The surface this nanobody covers on Aeromonas regulatory protein RecX is a set of helices and adjoining loops, with a hydrophobic patch bordered by polar and charged residues. All structures and outcomes here are predictions, untested by experiment.

Target: MSENSEKTLTDALNFAMRSLASKESGERELASRLSRSGFDEALCAEVVARCKASGWVDDTRYAAMLVRSLSRRHYGPQKVRFELRRKGLSDSDITAALTCEEPDWFELAADWLARKSKLSELTDAKGRAKLLRSLLGRGFTQEQARYALAQCLSRDTDA

Starting nanobody: EVQLVESGGRLVRTGGSLRLSCAASGFTVGTSNMGWFRQAPGKEREVVAAISGNDGLAWHADFVKGRFTISRDNAKNTVYLQMNSLKPEDTAVYYCAANSASESLSSMEYWGQGTQVTVSS

Predicted structure:
């Protein structure tokens, strides 16, 4: 029922605490969750500001965590930038996180390809073209994808 | 070495009160994120209350509705949870947890062994 008293600052802060305790998020993602739960724009902004002041939300930390998480899943730098932008992070926060974390994109591409490919695909021109497209689809650059193909061929020819 | 030792859990009647204590060693409570979590049988662990190491402000879960209060005593390096108007659904193992003030609430690093709170009707 009613209505006037159900969406207070205290309710919004408690919602934010439960959300952040379950999973870290950035400022825009938290604001979106609050808005979808029925808190008005002024309450969303106030809650995000308080969470920032308390350190419960921090876009710099969130960006770094996402870069680590996505690179561990063997996504390339173009996909990582895209996903962070979708989370509402600024281009400066994304660039800083990539610079700070410095994933080895070349080795990540080679590691992913080693798990995905068969020798028959690596030694066949049509197979290599398909694998190249898959690496590009994961967000690796052309240079990183070519490196991965060369590395996996070199490793397999030693066997 | 970091240690968190909870105490004060026991059997109490519905409507009763209880104060949990968490004595910390190996780090400074006053500049760390501190939290109380609970886990009832068959349920996931959930945050009850926390204090930010950045600004010292307390946050409480909505299911406690002003019945529970987290506090700290920096001189004793101890965190408390005052629990009032206890209900049977508050029955759980209560854990103290901590991390650096630069870390998130979802990534608590240090955990105590827990203290059992049982609320009888």
């Amino acid at each position: 029922m009613s209505e006037n008293s159900e969406k207070t600052l205290t309710d919004a802060l408690n919602f934010a605490m439960r959300s952040l305790a379950s999973k870290e998020s950035g400022e825009r993602e938290l604001a979106s969750r609050l808005s979808r739960s029925g808190f008005d724009e002024a309450l969303c902004a106030e809650v995000v500001a308080r969470c920032k002041a308390s350190g419960w939300v921090d876009d710099t930390r969130y960006a770094a965590m996402l870069v680590r998480s996505l690179s561990r899943r063997h996504y390339g730098p173009q996909k990582v930038r895209f996903e962070l932008r979708r989370k509402g992070l600024s281009d400066s926060d994304i660039t800083a996180a990539l610079t700070c974390e410095e994933p080895d994109w070349f080795e990540l591409a080679a590691d992913w390809l080693a798990r995905k490919s068969k020798l028959s695909e690596l030694t066949d021109a049509k197979g290599r073209a398909k694998l190249l497209r898959s690496l590009l689809g994961r967000g690796f650059t052309q240079e990183q994808a070519r490196y991965a193909l060369a590395q996996c061929l070199s490793r397999d020819t030693d066997a | 070495e970091v240690q968190l030792v909870e105490s004060g859990g026991r059997l109490v009647r519905t409507g009763g009160s209880l104060r949990l204590s968490c004595a910390a060693s190996g780090f400074t409570v006053g500049t760390s994120n501190m939290g109380w979590f609970r886990q009832a049988p068959g349920k996931e662990r959930e945050v009850v209350a926390a204090i930010s190491g950045n600004d010292g402000l307390a946050w409480h879960a909505d299911f406690v509705k002003g019945r529970f209060t987290i506090s700290r005593d920096n001189a004793k390096n101890t965190v408390y949870l005052q629990m009032n108007s206890l209900k049977p659904e508050d029955t759980a193992v209560y854990y103290c947890a901590a991390n650096s003030a630069s870390e998130s609430l979802s990534s608590m690093e240090y955990w105590g062994q827990g203290t059992q709170v049982t609320v009888s009707s």

Numbering is sequential along each chain, not by an antibody scheme. Each design is built on and compared with the incumbent, the best one so far.

## Design 1: Ala50 and Ser104

With tyrosine in place of Ala50 and glutamine in place of Ser104, the nanobody is predicted to bind far less tightly. Originally, Ala50 in CDR2 rests against target Trp56, and Ser104 in CDR3 against target Glu24. The variant has no reliable pose, so crowding by tyrosine is only a guess.

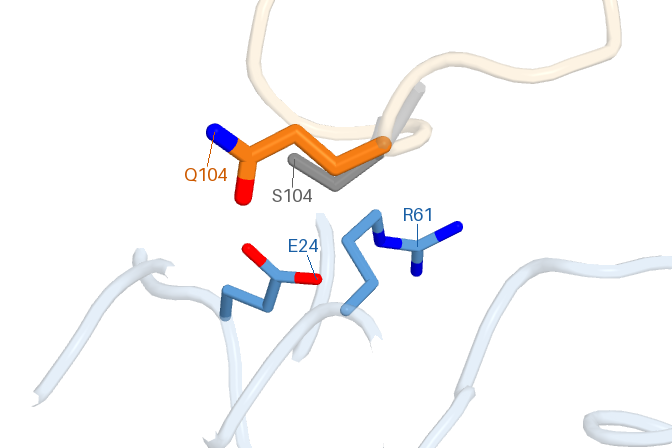
Glutamine (orange) in place of Ser104 (gray), overlaid on the earlier pose, with target Glu24 and Arg61 (blue). These views use one predicted model apiece and draw its polar contacts as dashes; the text goes by what most predictions agree on, which may be fewer bonds.

## Design 2: Ile51 and Leu105

Methionine in place of Ile51 with tyrosine in place of Leu105 is a large predicted setback. Ile51 only grazes target Trp56, whereas Leu105 nestles against target Met17, Ala21 and Trp56. Tyrosine may be too big or polar there, but no dependable complex emerges to show it.

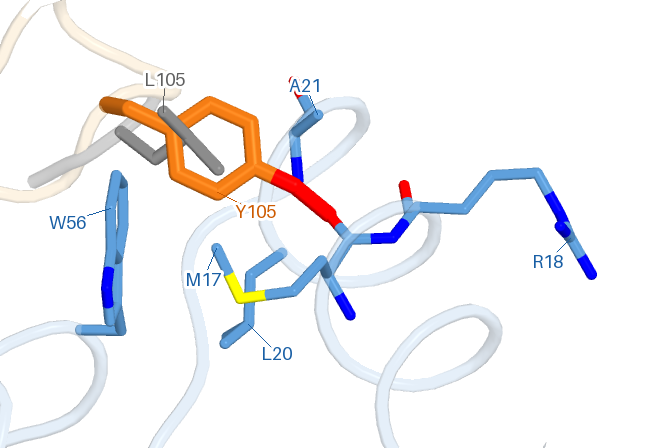
Tyrosine in place of Leu105, with target Met17, Ala21 and Trp56.

## Design 3: Ser102

With threonine in place of Ser102, predicted affinity increases, and this becomes the incumbent. Either residue hydrogen-bonds to target Arg61 through its backbone, so the contacts do not explain the gain. Threonine's branching might steady CDR3.

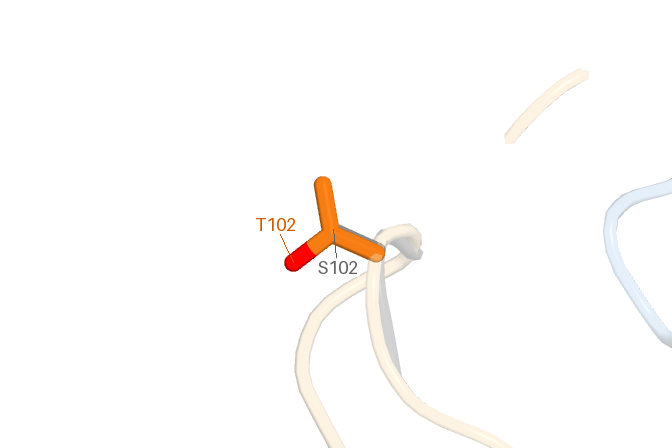
Threonine in place of Ser102, with no target residue near enough to draw.

## Design 4: Ser52 and Ser104

Isoleucine in place of Ser52 with lysine in place of Ser104 is predicted to underperform badly, with no trustworthy pose. Ser52 hydrogen-bonds to the backbone of target Ser54, which isoleucine's side chain cannot do. Lysine might suit the nearby target Glu24, but any attraction fails to rescue the pair.

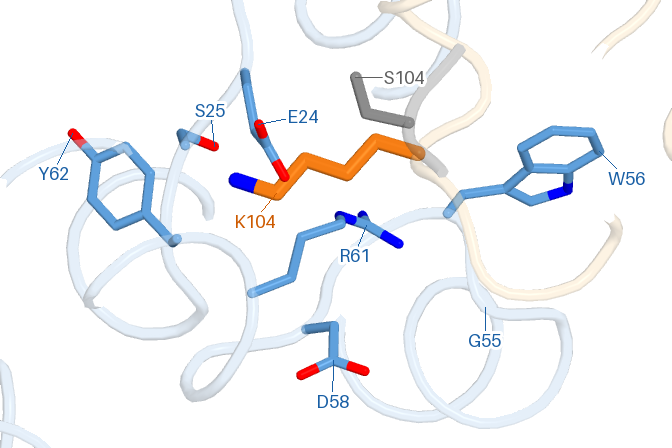
Lysine in place of Ser104, overlaid on the earlier pose, with target Glu24, Asp58 and Arg61.

## Design 5: Leu105 and Ser106

With isoleucine in place of Leu105 and alanine in place of Ser106, the nanobody is expected to bind less tightly. Isoleucine keeps target Leu20, Ala21 and Trp56 but misses Met17. Alanine retains the backbone bond to target Leu20 but loses serine's hydrogen bond to the target Glu24 backbone. Either loss could matter.

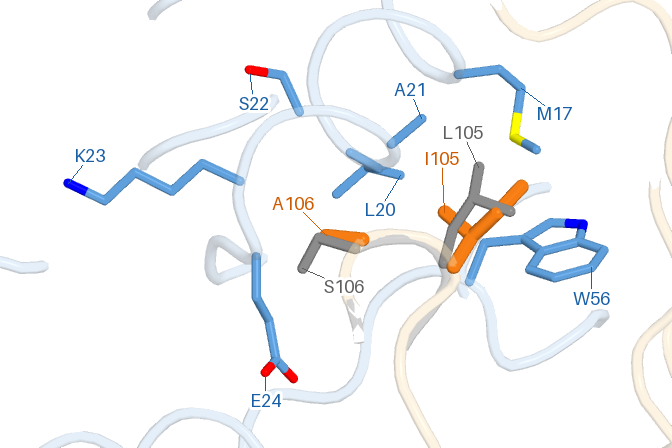
Isoleucine in place of Leu105 and alanine in place of Ser106, with target Met17, Leu20 and Glu24.

## Design 6: Asn33 and Asp55

Serine in place of Asn33 with glycine in place of Asp55 is a major computed setback. In the incumbent, Asn33 in CDR1 touches target Trp56 and Asp55 hydrogen-bonds to target Ser54. Smaller residues may forfeit both contacts, though the new pose is uncertain.

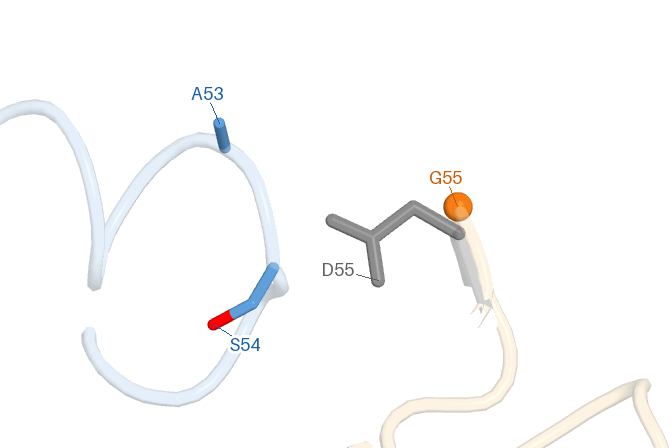
Glycine in place of Asp55, with target Ala53 and Ser54.

## Design 7: Asn54 and Asp55

With valine in place of Asn54 and glutamate in place of Asp55, predicted affinity falls steeply and no clear pose remains. Both original CDR2 residues hydrogen-bond to target Ser54. Valine lacks a polar side chain, and the longer glutamate may overshoot.

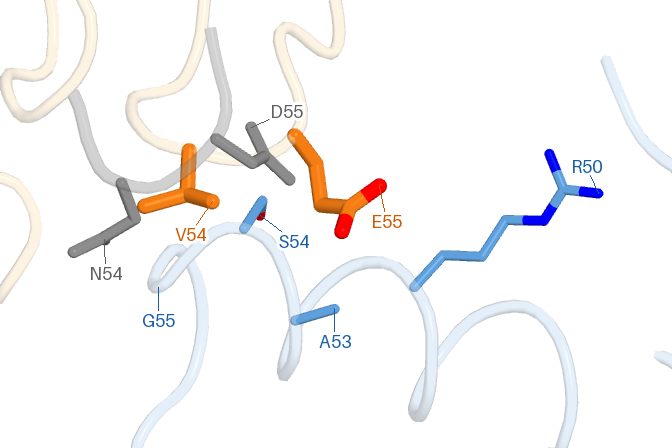
Valine in place of Asn54 and glutamate in place of Asp55, with target Arg50 and Ser54.

## Design 8: Thr102

Proline in place of Thr102 is predicted to underperform severely, leaving the docking unresolved. Thr102 bonds to target Arg61 through its backbone. Proline restricts backbone angles and removes the amide hydrogen, so it plausibly distorts this part of CDR3.

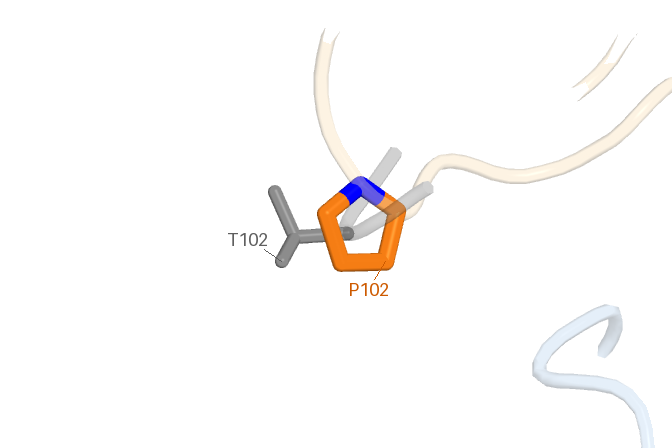
Proline in place of Thr102, overlaid on the earlier pose, with no target residue close enough to show.

## Design 9: Asn33 and Ser104

With tyrosine in place of Asn33 and arginine in place of Ser104, modelled binding is far less tight. The original residues lie against target Trp56 and Glu24, respectively. Either larger replacement might crowd the interface, but there is no credible pose to inspect.

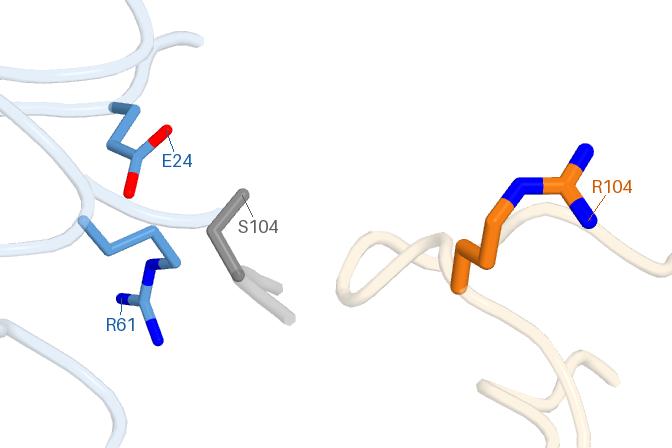
Arginine in place of Ser104, overlaid on the earlier pose, with target Glu24 and Arg61.

## Design 10: Trp59

Phenylalanine in place of Trp59 is a large predicted setback. This CDR2 tryptophan covers target Asn14 and Met17, whereas phenylalanine meets target Leu13, Met17 and Trp56. Framework salt bridges form to target Asp11 and Arg18, but binder Asn33 leaves target Trp56 and binder Asp62 leaves target Asn14. The smaller ring seems to seat the nanobody differently.

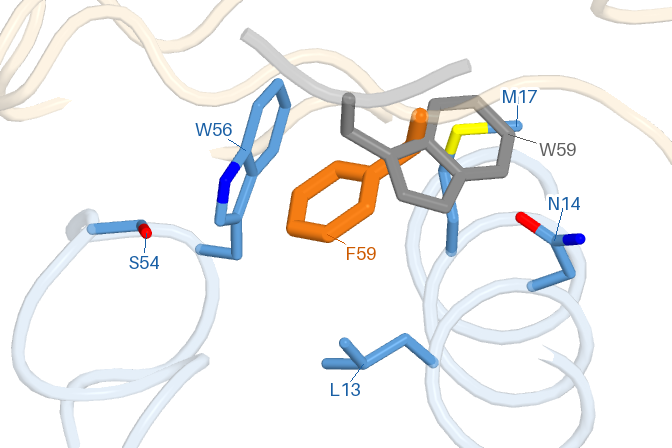
Phenylalanine in place of Trp59, with target Leu13, Asn14, Met17 and Trp56.

## Design 11: Ile51 and Glu103

With leucine in place of Ile51 and isoleucine in place of Glu103, computed affinity drops sharply and the pose becomes unreliable. Ile51 only brushes target Trp56, as Glu103 does target Gly55 and Arg61. Such faint contacts do not explain the loss.

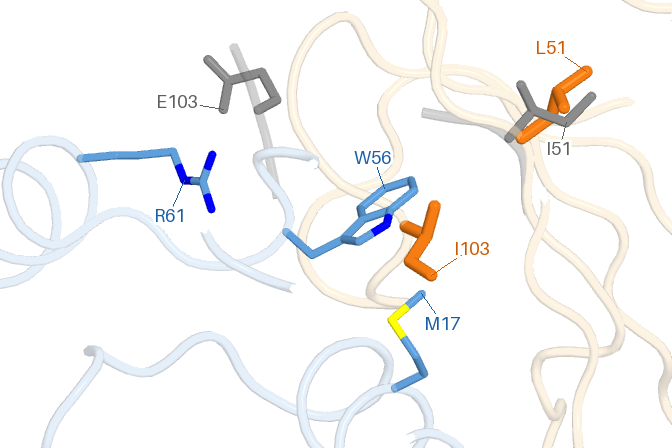
Leucine in place of Ile51 and isoleucine in place of Glu103, overlaid on the earlier pose, with target Met17, Trp56 and Arg61.

## Design 12: Asn33 and Ser104

Tyrosine in place of Asn33 with asparagine in place of Ser104 is predicted to underperform by a wide margin, without a settled pose. The tyrosine shared with design 9 suggests limited room beside target Trp56, but both designs also replace the serine beside target Glu24.

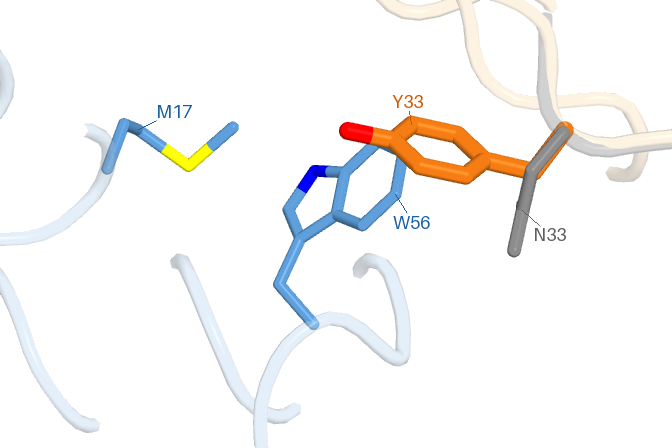
Tyrosine in place of Asn33, overlaid on the earlier pose, with target Met17 and Trp56.

## Design 13: Asn54 and Glu103

With arginine in place of Asn54 and glycine in place of Glu103, the nanobody is predicted to bind more tightly, and both are kept. Arginine trades a hydrogen bond to the target Ser54 backbone for a salt bridge with target Asp58 and contact with target Gly55. Gly103 bonds through its backbone to target Arg61, which binder Ser104 now touches too. Charge pairing, backbone freedom or both may be responsible.

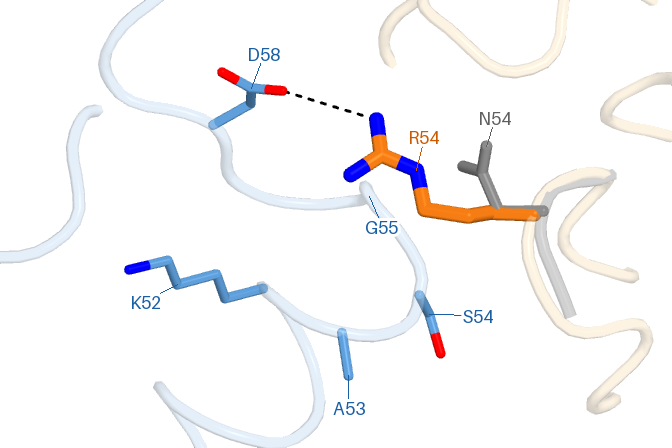
Arginine in place of Asn54, with target Ser54, Gly55 and Asp58.

## Design 14: Leu57

Tryptophan in place of Leu57 is a predicted improvement and joins the incumbent. The CDR2 leucine scarcely reaches target Ser54, while tryptophan spreads across target Leu13, Met17, Arg50, Ser54 and Trp56. Binder Asp55 also gains a salt bridge to target Arg50. Covering this largely hydrophobic surface apparently outweighs binder Trp59 losing target Leu13 and its hydrogen bond to target Asn14.

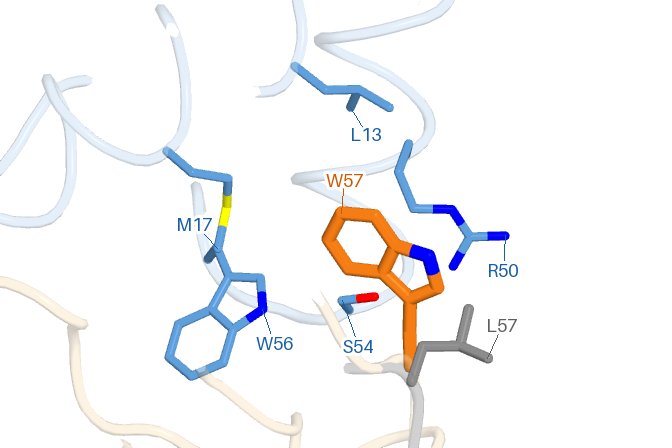
Tryptophan in place of Leu57, with target Leu13, Met17, Arg50, Ser54 and Trp56.

## Design 15: Asn33 and Leu105

With glycine in place of Asn33 and isoleucine in place of Leu105, expected affinity decreases greatly. Glycine all but loses target Trp56, and isoleucine gives up target Met17 and Leu20. Binder Ser52 loses its hydrogen bond and Asp55 its salt bridge, suggesting that poorer central packing also loosens CDR2.

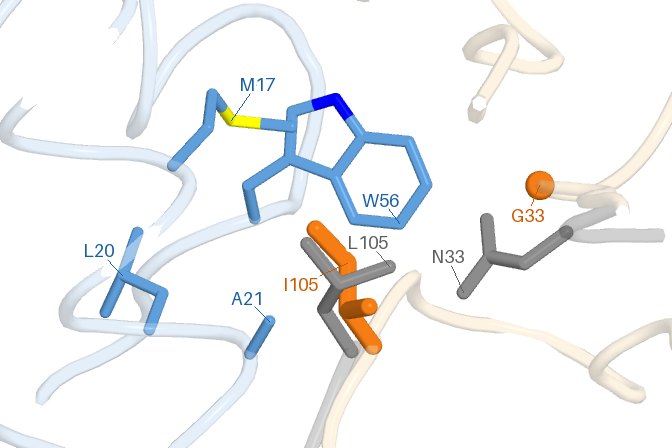
Glycine in place of Asn33 and isoleucine in place of Leu105, with target Met17, Leu20, Ala21 and Trp56.

## Design 16: Ser52

Isoleucine in place of Ser52 is predicted to underperform heavily, with no convincing pose. Serine fits against target Ser54 and Trp56 while bonding to the former's backbone, so the site probably needs something small and polar. This substitution alone could account for design 4.

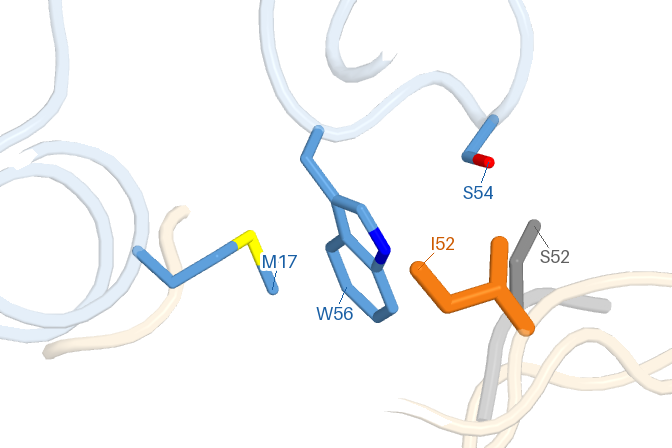
Isoleucine in place of Ser52, overlaid on the earlier pose, with target Met17, Ser54 and Trp56.

## Design 17: Ser106

With tryptophan in place of Ser106, the nanobody is predicted to bind far less tightly. The ring reaches target Met17 and Trp56, and its hydrogen bond goes to the backbone of target Trp56 instead of Glu24. Meanwhile, binder Trp57 loses target Met17 and binder Asp55 loses its salt bridge. The added bulk may compete for surface CDR2 already uses.

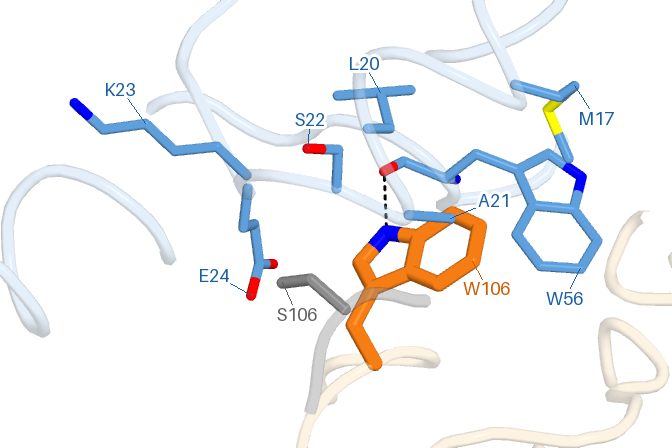
Tryptophan in place of Ser106, with target Met17, Leu20, Glu24 and Trp56.

## What RecX wants from a binder

Design 14 is the best overall, predicted to bind far better than the start. It carries arginine in place of Asn54, tryptophan in place of Leu57, threonine in place of Ser102 and glycine in place of Glu103.

Final nanobody: EVQLVESGGRLVRTGGSLRLSCAASGFTVGTSNMGWFRQAPGKEREVVAAISGRDGWAWHADFVKGRFTISRDNAKNTVYLQMNSLKPEDTAVYYCAANSATGSLSSMEYWGQGTQVTVSS

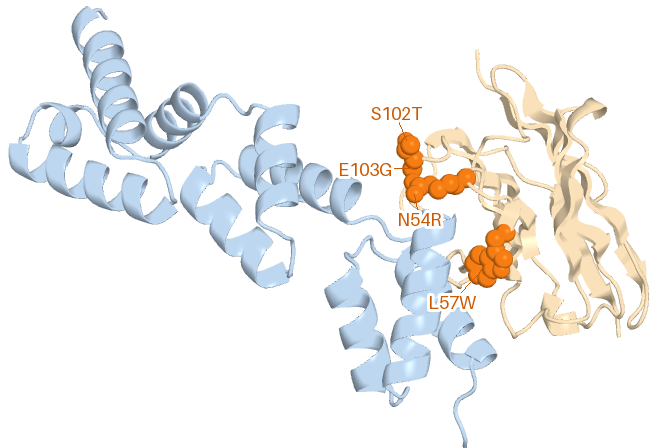
The final complex, with the target pale blue, the binder pale orange and side chains that differ from the start as orange spheres.

The predictions favor covering the patch around target Met17 and Trp56 with tryptophans at binder positions 57 and 59 and leucine at 105. Beside it, they favor small hydroxyl groups, as in binder Ser52 and Ser106, that can bond to target backbone. At the rim, the favored design pairs binder Arg54 with target Asp58 and binder Asp55 with target Arg50, while binder Thr102 and Gly103 offer their backbone to target Arg61.

On the binder, the predictions argue against bulk at 52 or 106, phenylalanine at 59 and proline at 102. Keeping Asn33, Ala50, Ile51, Asp55, Ser104 and Leu105 also looks prudent, although each is changed only in pairs, so its own importance is less certain.